User: This site poses a mixed chemical problem: acidic and basic side chains surround a greasy patch on a largely helical surface. A binder has to pair the charges and still bury something oily. The target is a bacterial SCP2 domain-containing protein, and the binder is a nanobody.
Target: MSTPEQIFTEMNDRITKEKASKINSTYLFDIGGDGGGKWFADLTRAEGPYIEKKDAEAKCTITVPKAEDWVAIASGKLNATSAFMQGKIKVKGDMSLAMKLQSLLS
Starting nanobody: QVQLQESGGGLEQAGDSLRLSCAASGLTSSTYSMGWFRQAPGKEREFVAYISRTGRLTYYTNSVKGRFTISRDNAKNTVYLQMNSLKPEDTAVYYCARRERLGDPDDQELYGYWGQGTQVTVSS

The predicted pose of the binder on its target:
Amino acid sequence: MSTPEQIFTEMNDRITKEKASKINSTYLFDIGGDGGGKWFADLTRAEGPYIEKKDAEAKCTITVPKAEDWVAIASGKLNATSAFMQGKIKVKGDMSLAMKLQSLLS
Amino acid sequence: QVQLQESGGGLEQAGDSLRLSCAASGLTSSTYSMGWFRQAPGKEREFVAYISRTGRLTYYTNSVKGRFTISRDNAKNTVYLQMNSLKPEDTAVYYCARRERLGDPDDQELYGYWGQGTQVTVSS
């Protein structure tokens, strides 16, 4: 079973320079529960790694109180828009970046 | 359209080695995380090995750890499974698969494209 750290490690491997340049912004992922923590994604970098486990100010903060919800969202078993509508994720900051979350995960 | 073609299967004796190849072709030039699965007669298809897009991350099912090695050559769009110290229980059709979604390496639902398989038979 995947943990948040394993998901972010795979995510980091998956992000290409093309995808990063298209988004060209920053996210903070604040994952609660067992295996949670904060991961900062800086897609303004010219090259990877784009994601580090650390707290930092970001244009868009995505908070997921339950680690299992994050794993389901990241794997596509729970649609990110549906998770937002169900209150399973909370967004602070630039909402247009939040709407790009599904694209980032694909 | 993405196509995966396995090769390198055959009949081997216990203790021998064999290398499987999985060549990816299609309209995309992107590299993807890949997995090897196998299906023995009368059994469900099971996970064997996973390799990430860059090759930096690998995972193996317990029964093959230390004997099998997954690797890749991204210039050739090819993934390999080096199978050493073969055992009769390794007899199966081996499939490569392309990872489409993040998550558990052994979750078959996260793989969207599958090869047609190559038979590996290990006699005692």
How does the starting design handle it?

Model: Everything here, structures and outcomes alike, is computed by modelling the complex and judging its interface; nothing is measured. Residues are numbered sequentially along each chain. In the starting model, the binder's CDR2 (Tyr50, Ser52, Arg53, Thr54) bonds to the target's Glu10 and Asp13. In CDR3, binder Arg99 forms a salt bridge with target Glu10, Asp107 forms one with target Lys77, and Leu102 sits among target Met11, Ala74 and Leu105. Binder Asp104 holds target Ser2.

User: Start in CDR2. Explain whether the p.Arg53Leu variant gains or loses affinity for the target compared with the current lead.

Model: It is predicted to lose affinity, by a large margin, so the starting design stays the lead. Arg53 hydrogen-bonds to target Asp13 through its own backbone, and its side chain bonds to Asp13's backbone and lies against that residue. Leu53 has no reliable placement in the model. A likely reason is that leucine's side chain cannot hydrogen-bond.

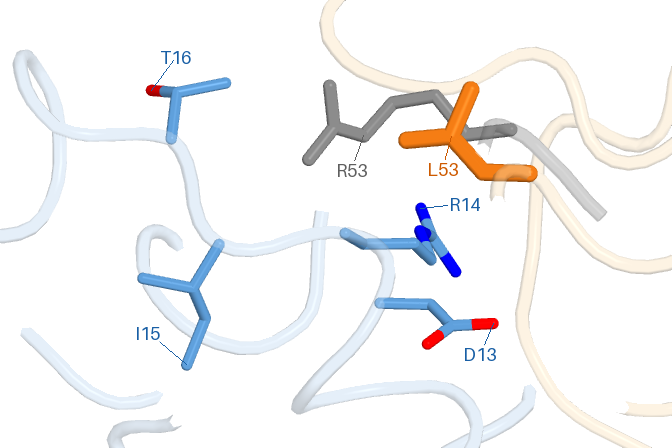
Close-up of p.Arg53Leu, with the old side chain in gray, the new one in orange and target residues Asp13, Arg14, Ile15 and Thr16 in blue. Each close-up shows one of several predicted models, with close polar atoms joined by dashes; the text counts only contacts that most of the models share.

User: p.Thr54Ser/Arg101Ser, one mutation in CDR2 and one in CDR3: good idea or bad idea for binding?

Model: Bad idea; predicted binding drops, and the lead is unchanged. The mutated positions keep contact: Ser54 still bonds to target Asp13, and Ser101 gains a side-chain bond to the backbone of target Ser75. The losses are next door, where Arg53 gives up its side-chain bond to Asp13's backbone and Glu100 its backbone bond to target Arg14. Those losses may explain the drop, but the trial cannot say which serine is responsible.

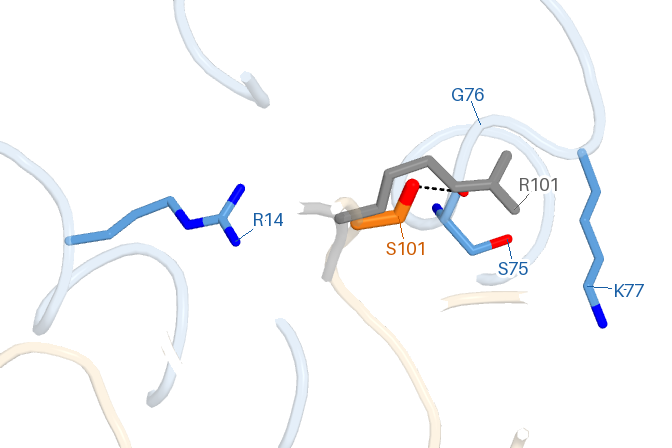
Close-up of p.Arg101Ser from the double variant, with target residues Arg14, Ser75, Gly76 and Lys77.

User: Does p.Tyr32Arg, in CDR1, compromise recognition of the target?

Model: No, recognition is predicted to improve, and this variant becomes the current lead. Tyr32 has no steady contact with the target. Arg32 reaches target Arg14 and lies against it, as binder Arg53 now does too. Two like charges this close would normally count against the mutation, so the added packing perhaps outweighs the repulsion.

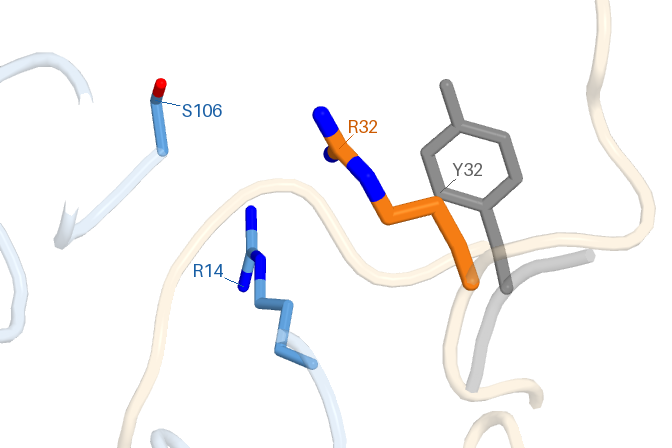
Close-up of p.Tyr32Arg, with target residues Arg14 and Ser106.

User: Should p.Arg32Tyr/Leu102Gln, which restores the original CDR1 residue and changes CDR3, be considered a gain-of-binding variant?

Model: No, it is predicted to lose binding, and heavily; Arg32 and Leu102 stay in the lead. Leu102 nestles among target Ile7, Met11, Ala74 and Leu105, also touching Glu10 and Arg14. Neither new side chain is placed reliably. Polar glutamine probably suits that greasy pocket poorly, though the loss of Arg32 may contribute.

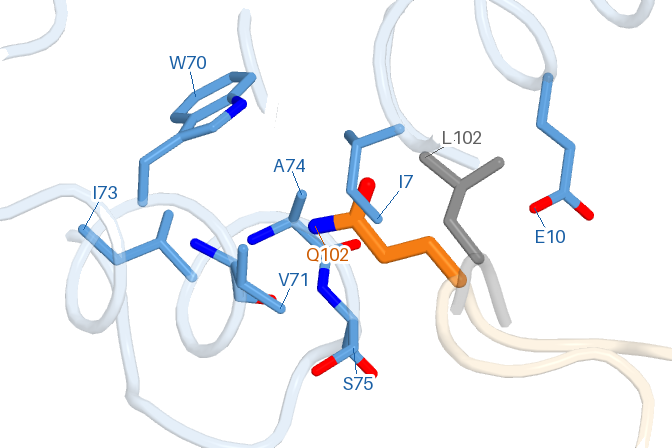
Close-up of p.Leu102Gln from the double variant, laid onto the earlier design's pose, with target residues Ile7, Glu10, Trp70, Val71, Ile73, Ala74 and Ser75.

User: Describe the binding consequence of the p.Arg53Tyr/Arg101Tyr variant.

Model: Decline, in the predictions, and a large one; the lead stands. Arg53's side chain bonds to the backbone of target Asp13 and Ile15, and Arg101's to the backbone of target Ser75. With tyrosine at both positions, neither side chain is modelled with confidence. The pair cannot show which replacement matters more.

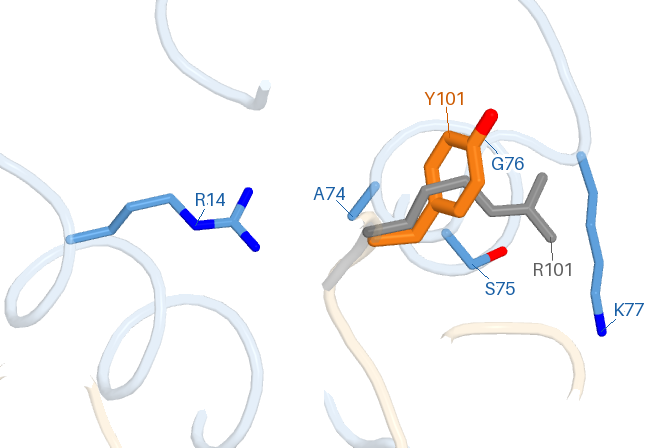
Close-up of p.Arg101Tyr from the double variant, with target residues Arg14, Ala74, Ser75, Gly76 and Lys77.

User: Predict the outcome of p.Thr54Glu/Glu100Gln on complex formation with the target.

Model: Complex formation is predicted to be strongly disfavoured, and the lead is kept. Thr54 bonds to target Asp13 through both backbone and side chain; Glu54 has only marginal contact with it. Gln100 keeps the backbone bond to target Arg14. Repulsion between Glu54 and Asp13, both negative, is a plausible cause, but the mutations were not separated.

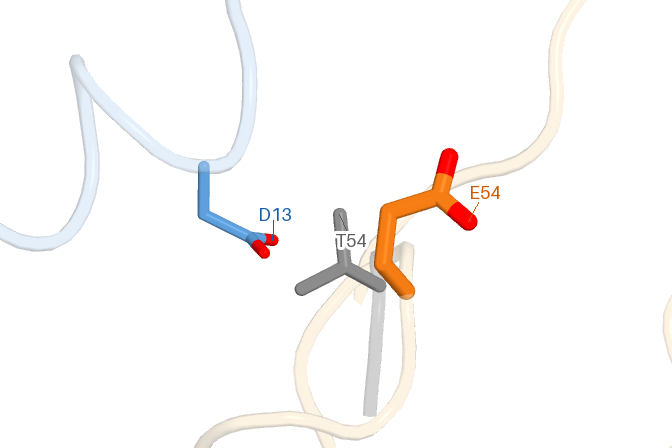
Close-up of p.Thr54Glu from the double variant, with target residue Asp13.

User: Then reverse the charge. Explain whether the p.Arg32Trp/Thr54Lys variant gains or loses affinity for the target compared with the current lead.

Model: It is predicted to lose affinity, again by a large margin, so the lead holds. Trp32 still lies against target Arg14, and Lys54 keeps its backbone bond to target Asp13 but not the side-chain bond Thr54 made. Elsewhere, Leu102 loses touch with target Ile7. These changes don't clearly account for so large a fall, nor do they tell the two mutations apart.

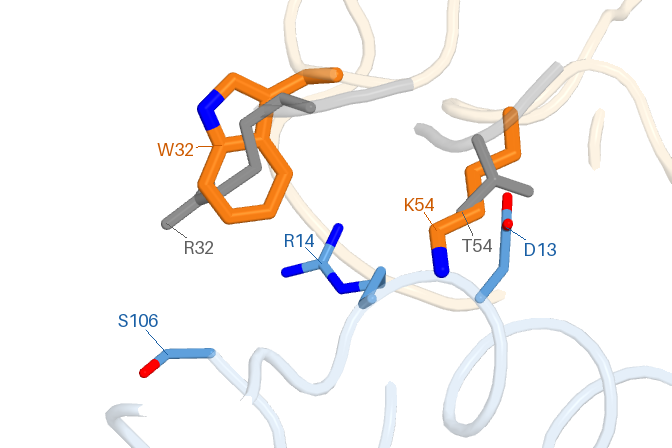
Close-up of p.Arg32Trp/Thr54Lys, with target residues Asp13, Arg14 and Ser106.

User: p.Leu57Ile/Thr58Ile, at the far end of CDR2: good idea or bad idea for binding?

Model: Good idea; predicted affinity rises, and both isoleucines enter the current lead. The contacts don't say why. Ile57 rests against target Thr9 just as Leu57 did, and position 58 has no steady contact before or after. The credit belongs to the pair.

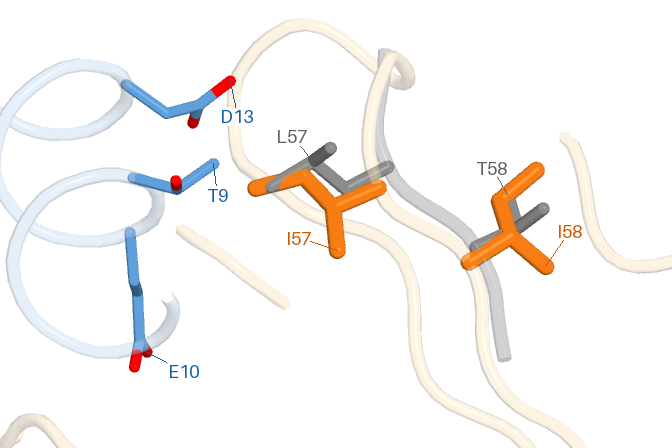
Close-up of p.Leu57Ile/Thr58Ile, with target residues Thr9, Glu10 and Asp13.

User: Does p.Arg53Tyr, taken alone, compromise recognition of the target?

Model: Yes, recognition is predicted to be badly compromised, and Arg53 stays in the lead. Tyr53 keeps the backbone bond to target Asp13 but loses the side-chain bonds to the backbone of Asp13 and Ile15. Binder Gly103 also loses its bond to target Glu10. With leucine failing here too, arginine's side-chain bonding appears to be what matters.

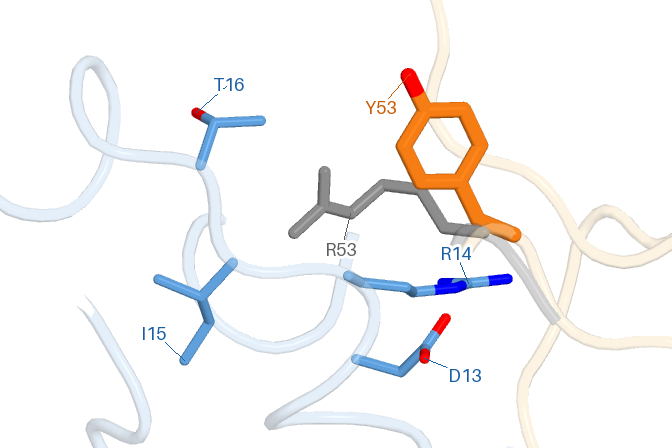
Close-up of p.Arg53Tyr, with target residues Asp13, Arg14, Ile15 and Thr16.

User: Should p.Leu102Tyr/Asp104Asn, both in CDR3, be considered a gain-of-binding variant?

Model: No, it is predicted to lose binding, by a large margin, so the lead is unchanged. Yet Tyr102 touches more of the target than Leu102 did, adding Ile7, Arg14 and Leu105, and Asn104 keeps the bonds to target Ser2. The contact list doesn't explain the result. Tyrosine's bulk may fit at a cost, but Asn104 could share the blame.

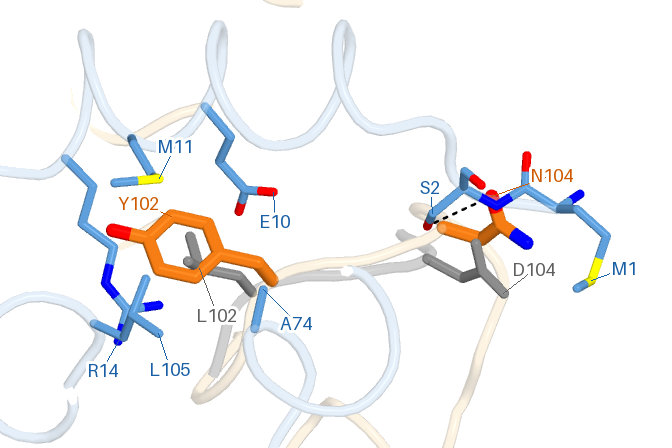
Close-up of p.Leu102Tyr/Asp104Asn, with target residues Met1, Ser2, Glu10, Met11, Arg14, Ala74 and Leu105.

User: Describe the binding consequence of the p.Arg99Phe variant, in CDR3.

Model: Decline, as predicted, and the lead keeps Arg99. That arginine forms a salt bridge with target Glu10. Phe99 has no charge to offer and makes only slight contact with target Arg14, which probably explains the loss.

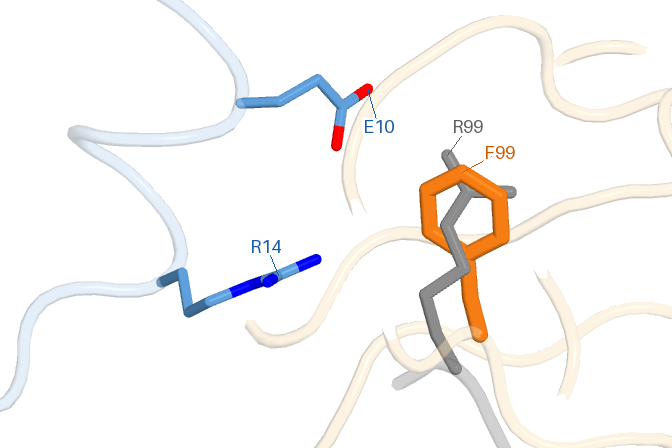
Close-up of p.Arg99Phe, with target residues Glu10 and Arg14.

User: Predict the outcome of p.Tyr50Asn, in CDR2, on complex formation with the target.

Model: It is predicted to leave complex formation unaffected, and the lead keeps Tyr50. Tyr50 hydrogen-bonds to target Glu10, while Asn50 makes no steady contact. However, binder Tyr59 picks up a bond to Glu10, and Ile57 now touches Glu10 and Asp13. These gains may offset the loss.

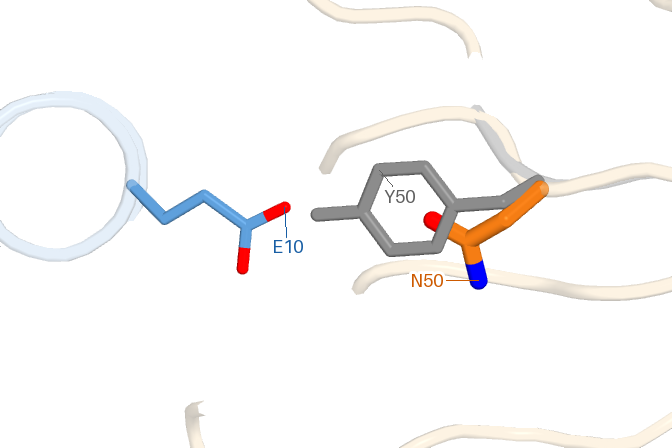
Close-up of p.Tyr50Asn, with target residue Glu10.

User: Explain whether the p.Arg99Lys variant gains or loses affinity for the target compared with the current lead.

Model: It is predicted to gain affinity, and Lys99 joins the current lead. Lysine keeps the positive charge and the salt bridge with target Glu10, while Tyr50 loses its own bond to that residue. The contacts show why lysine is tolerated, but not why it does better than arginine.

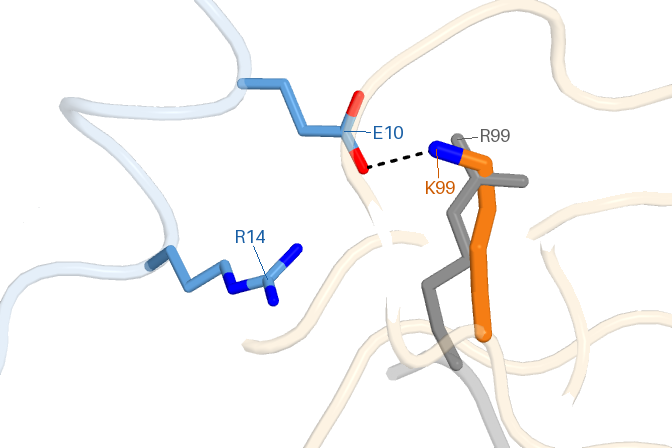
Close-up of p.Arg99Lys, with target residues Glu10 and Arg14.

User: p.Leu102Glu: good idea or bad idea for binding?

Model: Bad idea; predicted binding drops sharply, and Leu102 remains in the lead. Leucine fills the space between target Ile7, Met11, Ala74 and Leu105, whereas Glu102 has no dependable position in the model. Placing a negative charge against such a greasy surface is likely costly, even with target Arg14 nearby.

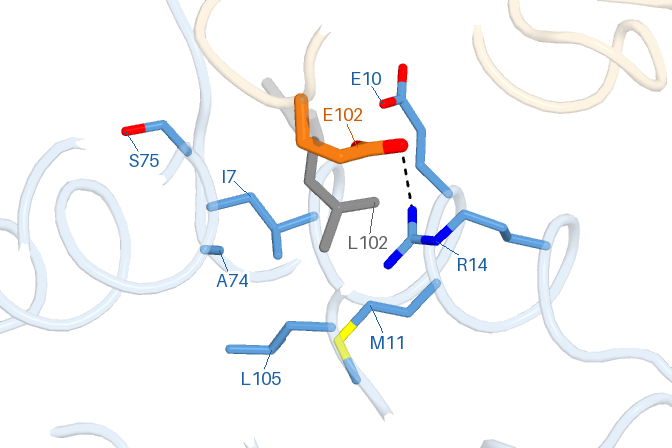
Close-up of p.Leu102Glu, with target residues Ile7, Glu10, Met11, Arg14, Ala74, Ser75 and Leu105.

User: Does p.Leu102Asn, polar but uncharged, compromise recognition of the target?

Model: Yes, recognition is predicted to be severely compromised, and the lead stays put. Asn102 does form hydrogen bonds, to target Arg14 and to the backbone of Ala74 and Leu105. But it gives up the packing against Ile7, Met11, Ala74 and Leu105, and the new bonds apparently don't repay that.

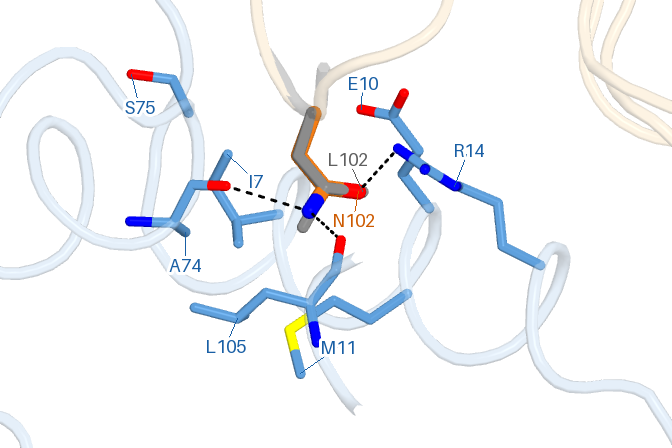
Close-up of p.Leu102Asn, with target residues Ile7, Glu10, Met11, Arg14, Ala74, Ser75 and Leu105.

User: Should p.Lys99Asn be considered a gain-of-binding variant?

Model: No, it is predicted to lose binding, by a large margin, and Lys99 stays. The salt bridge with target Glu10 disappears, and Asn99 only grazes target Arg14. Tyr50 regains its bond to Glu10, which evidently isn't enough. Losing the positive charge is the likely reason, as with phenylalanine.

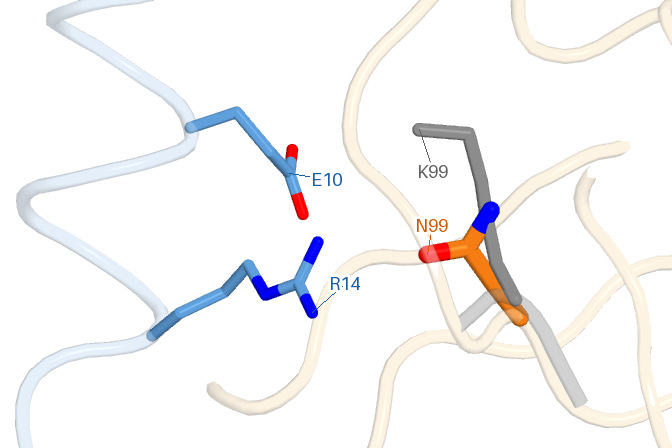
Close-up of p.Lys99Asn, with target residues Glu10 and Arg14.

User: Which design is best overall, and what does it carry?

Model: The best is the lead carrying p.Tyr32Arg/Leu57Ile/Thr58Ile/Arg99Lys, predicted to be far better than the starting design. Whether it really binds is unknown.
Final nanobody: QVQLQESGGGLEQAGDSLRLSCAASGLTSSTRSMGWFRQAPGKEREFVAYISRTGRIIYYTNSVKGRFTISRDNAKNTVYLQMNSLKPEDTAVYYCARKERLGDPDDQELYGYWGQGTQVTVSS

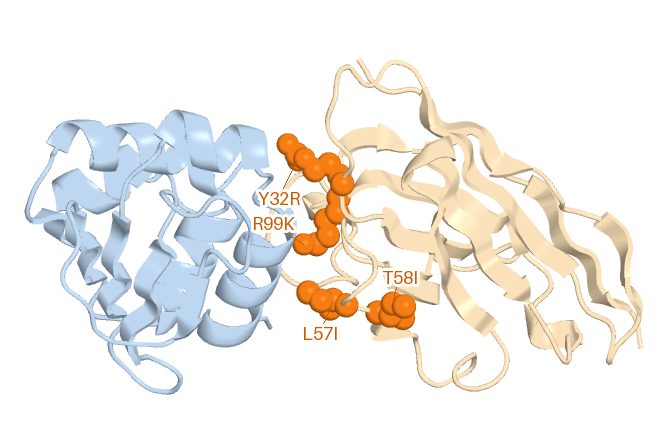
The whole final complex, with the target in pale blue, the nanobody in pale orange and the side chains that differ from the start as orange spheres.

User: So what does this target want from a binder?

Model: The predictions favor an oily anchor ringed by well-placed polar and charged groups. At binder position 102, keep leucine for the patch formed by target Ile7, Met11, Ala74 and Leu105. Glutamate and asparagine each fail there alone; glutamine and tyrosine fail only in pairs, so the case against them is weaker. At 99, keep a positive charge facing target Glu10, preferably lysine. At 53, keep arginine, whose side chain bonds to the target's backbone; leucine and tyrosine both lose heavily.

Threonine at 54 suits target Asp13, but its replacements were only tried alongside other mutations. Arginine at 32 helps despite its like-charged neighbor, target Arg14. Isoleucines at 57 and 58 help as a pair, for reasons the contacts don't reveal. Position 50 looks tolerant, at least of asparagine. Above all, avoid polar or charged side chains at 102 and uncharged ones at 99, and don't judge a mutation by its number of contacts alone.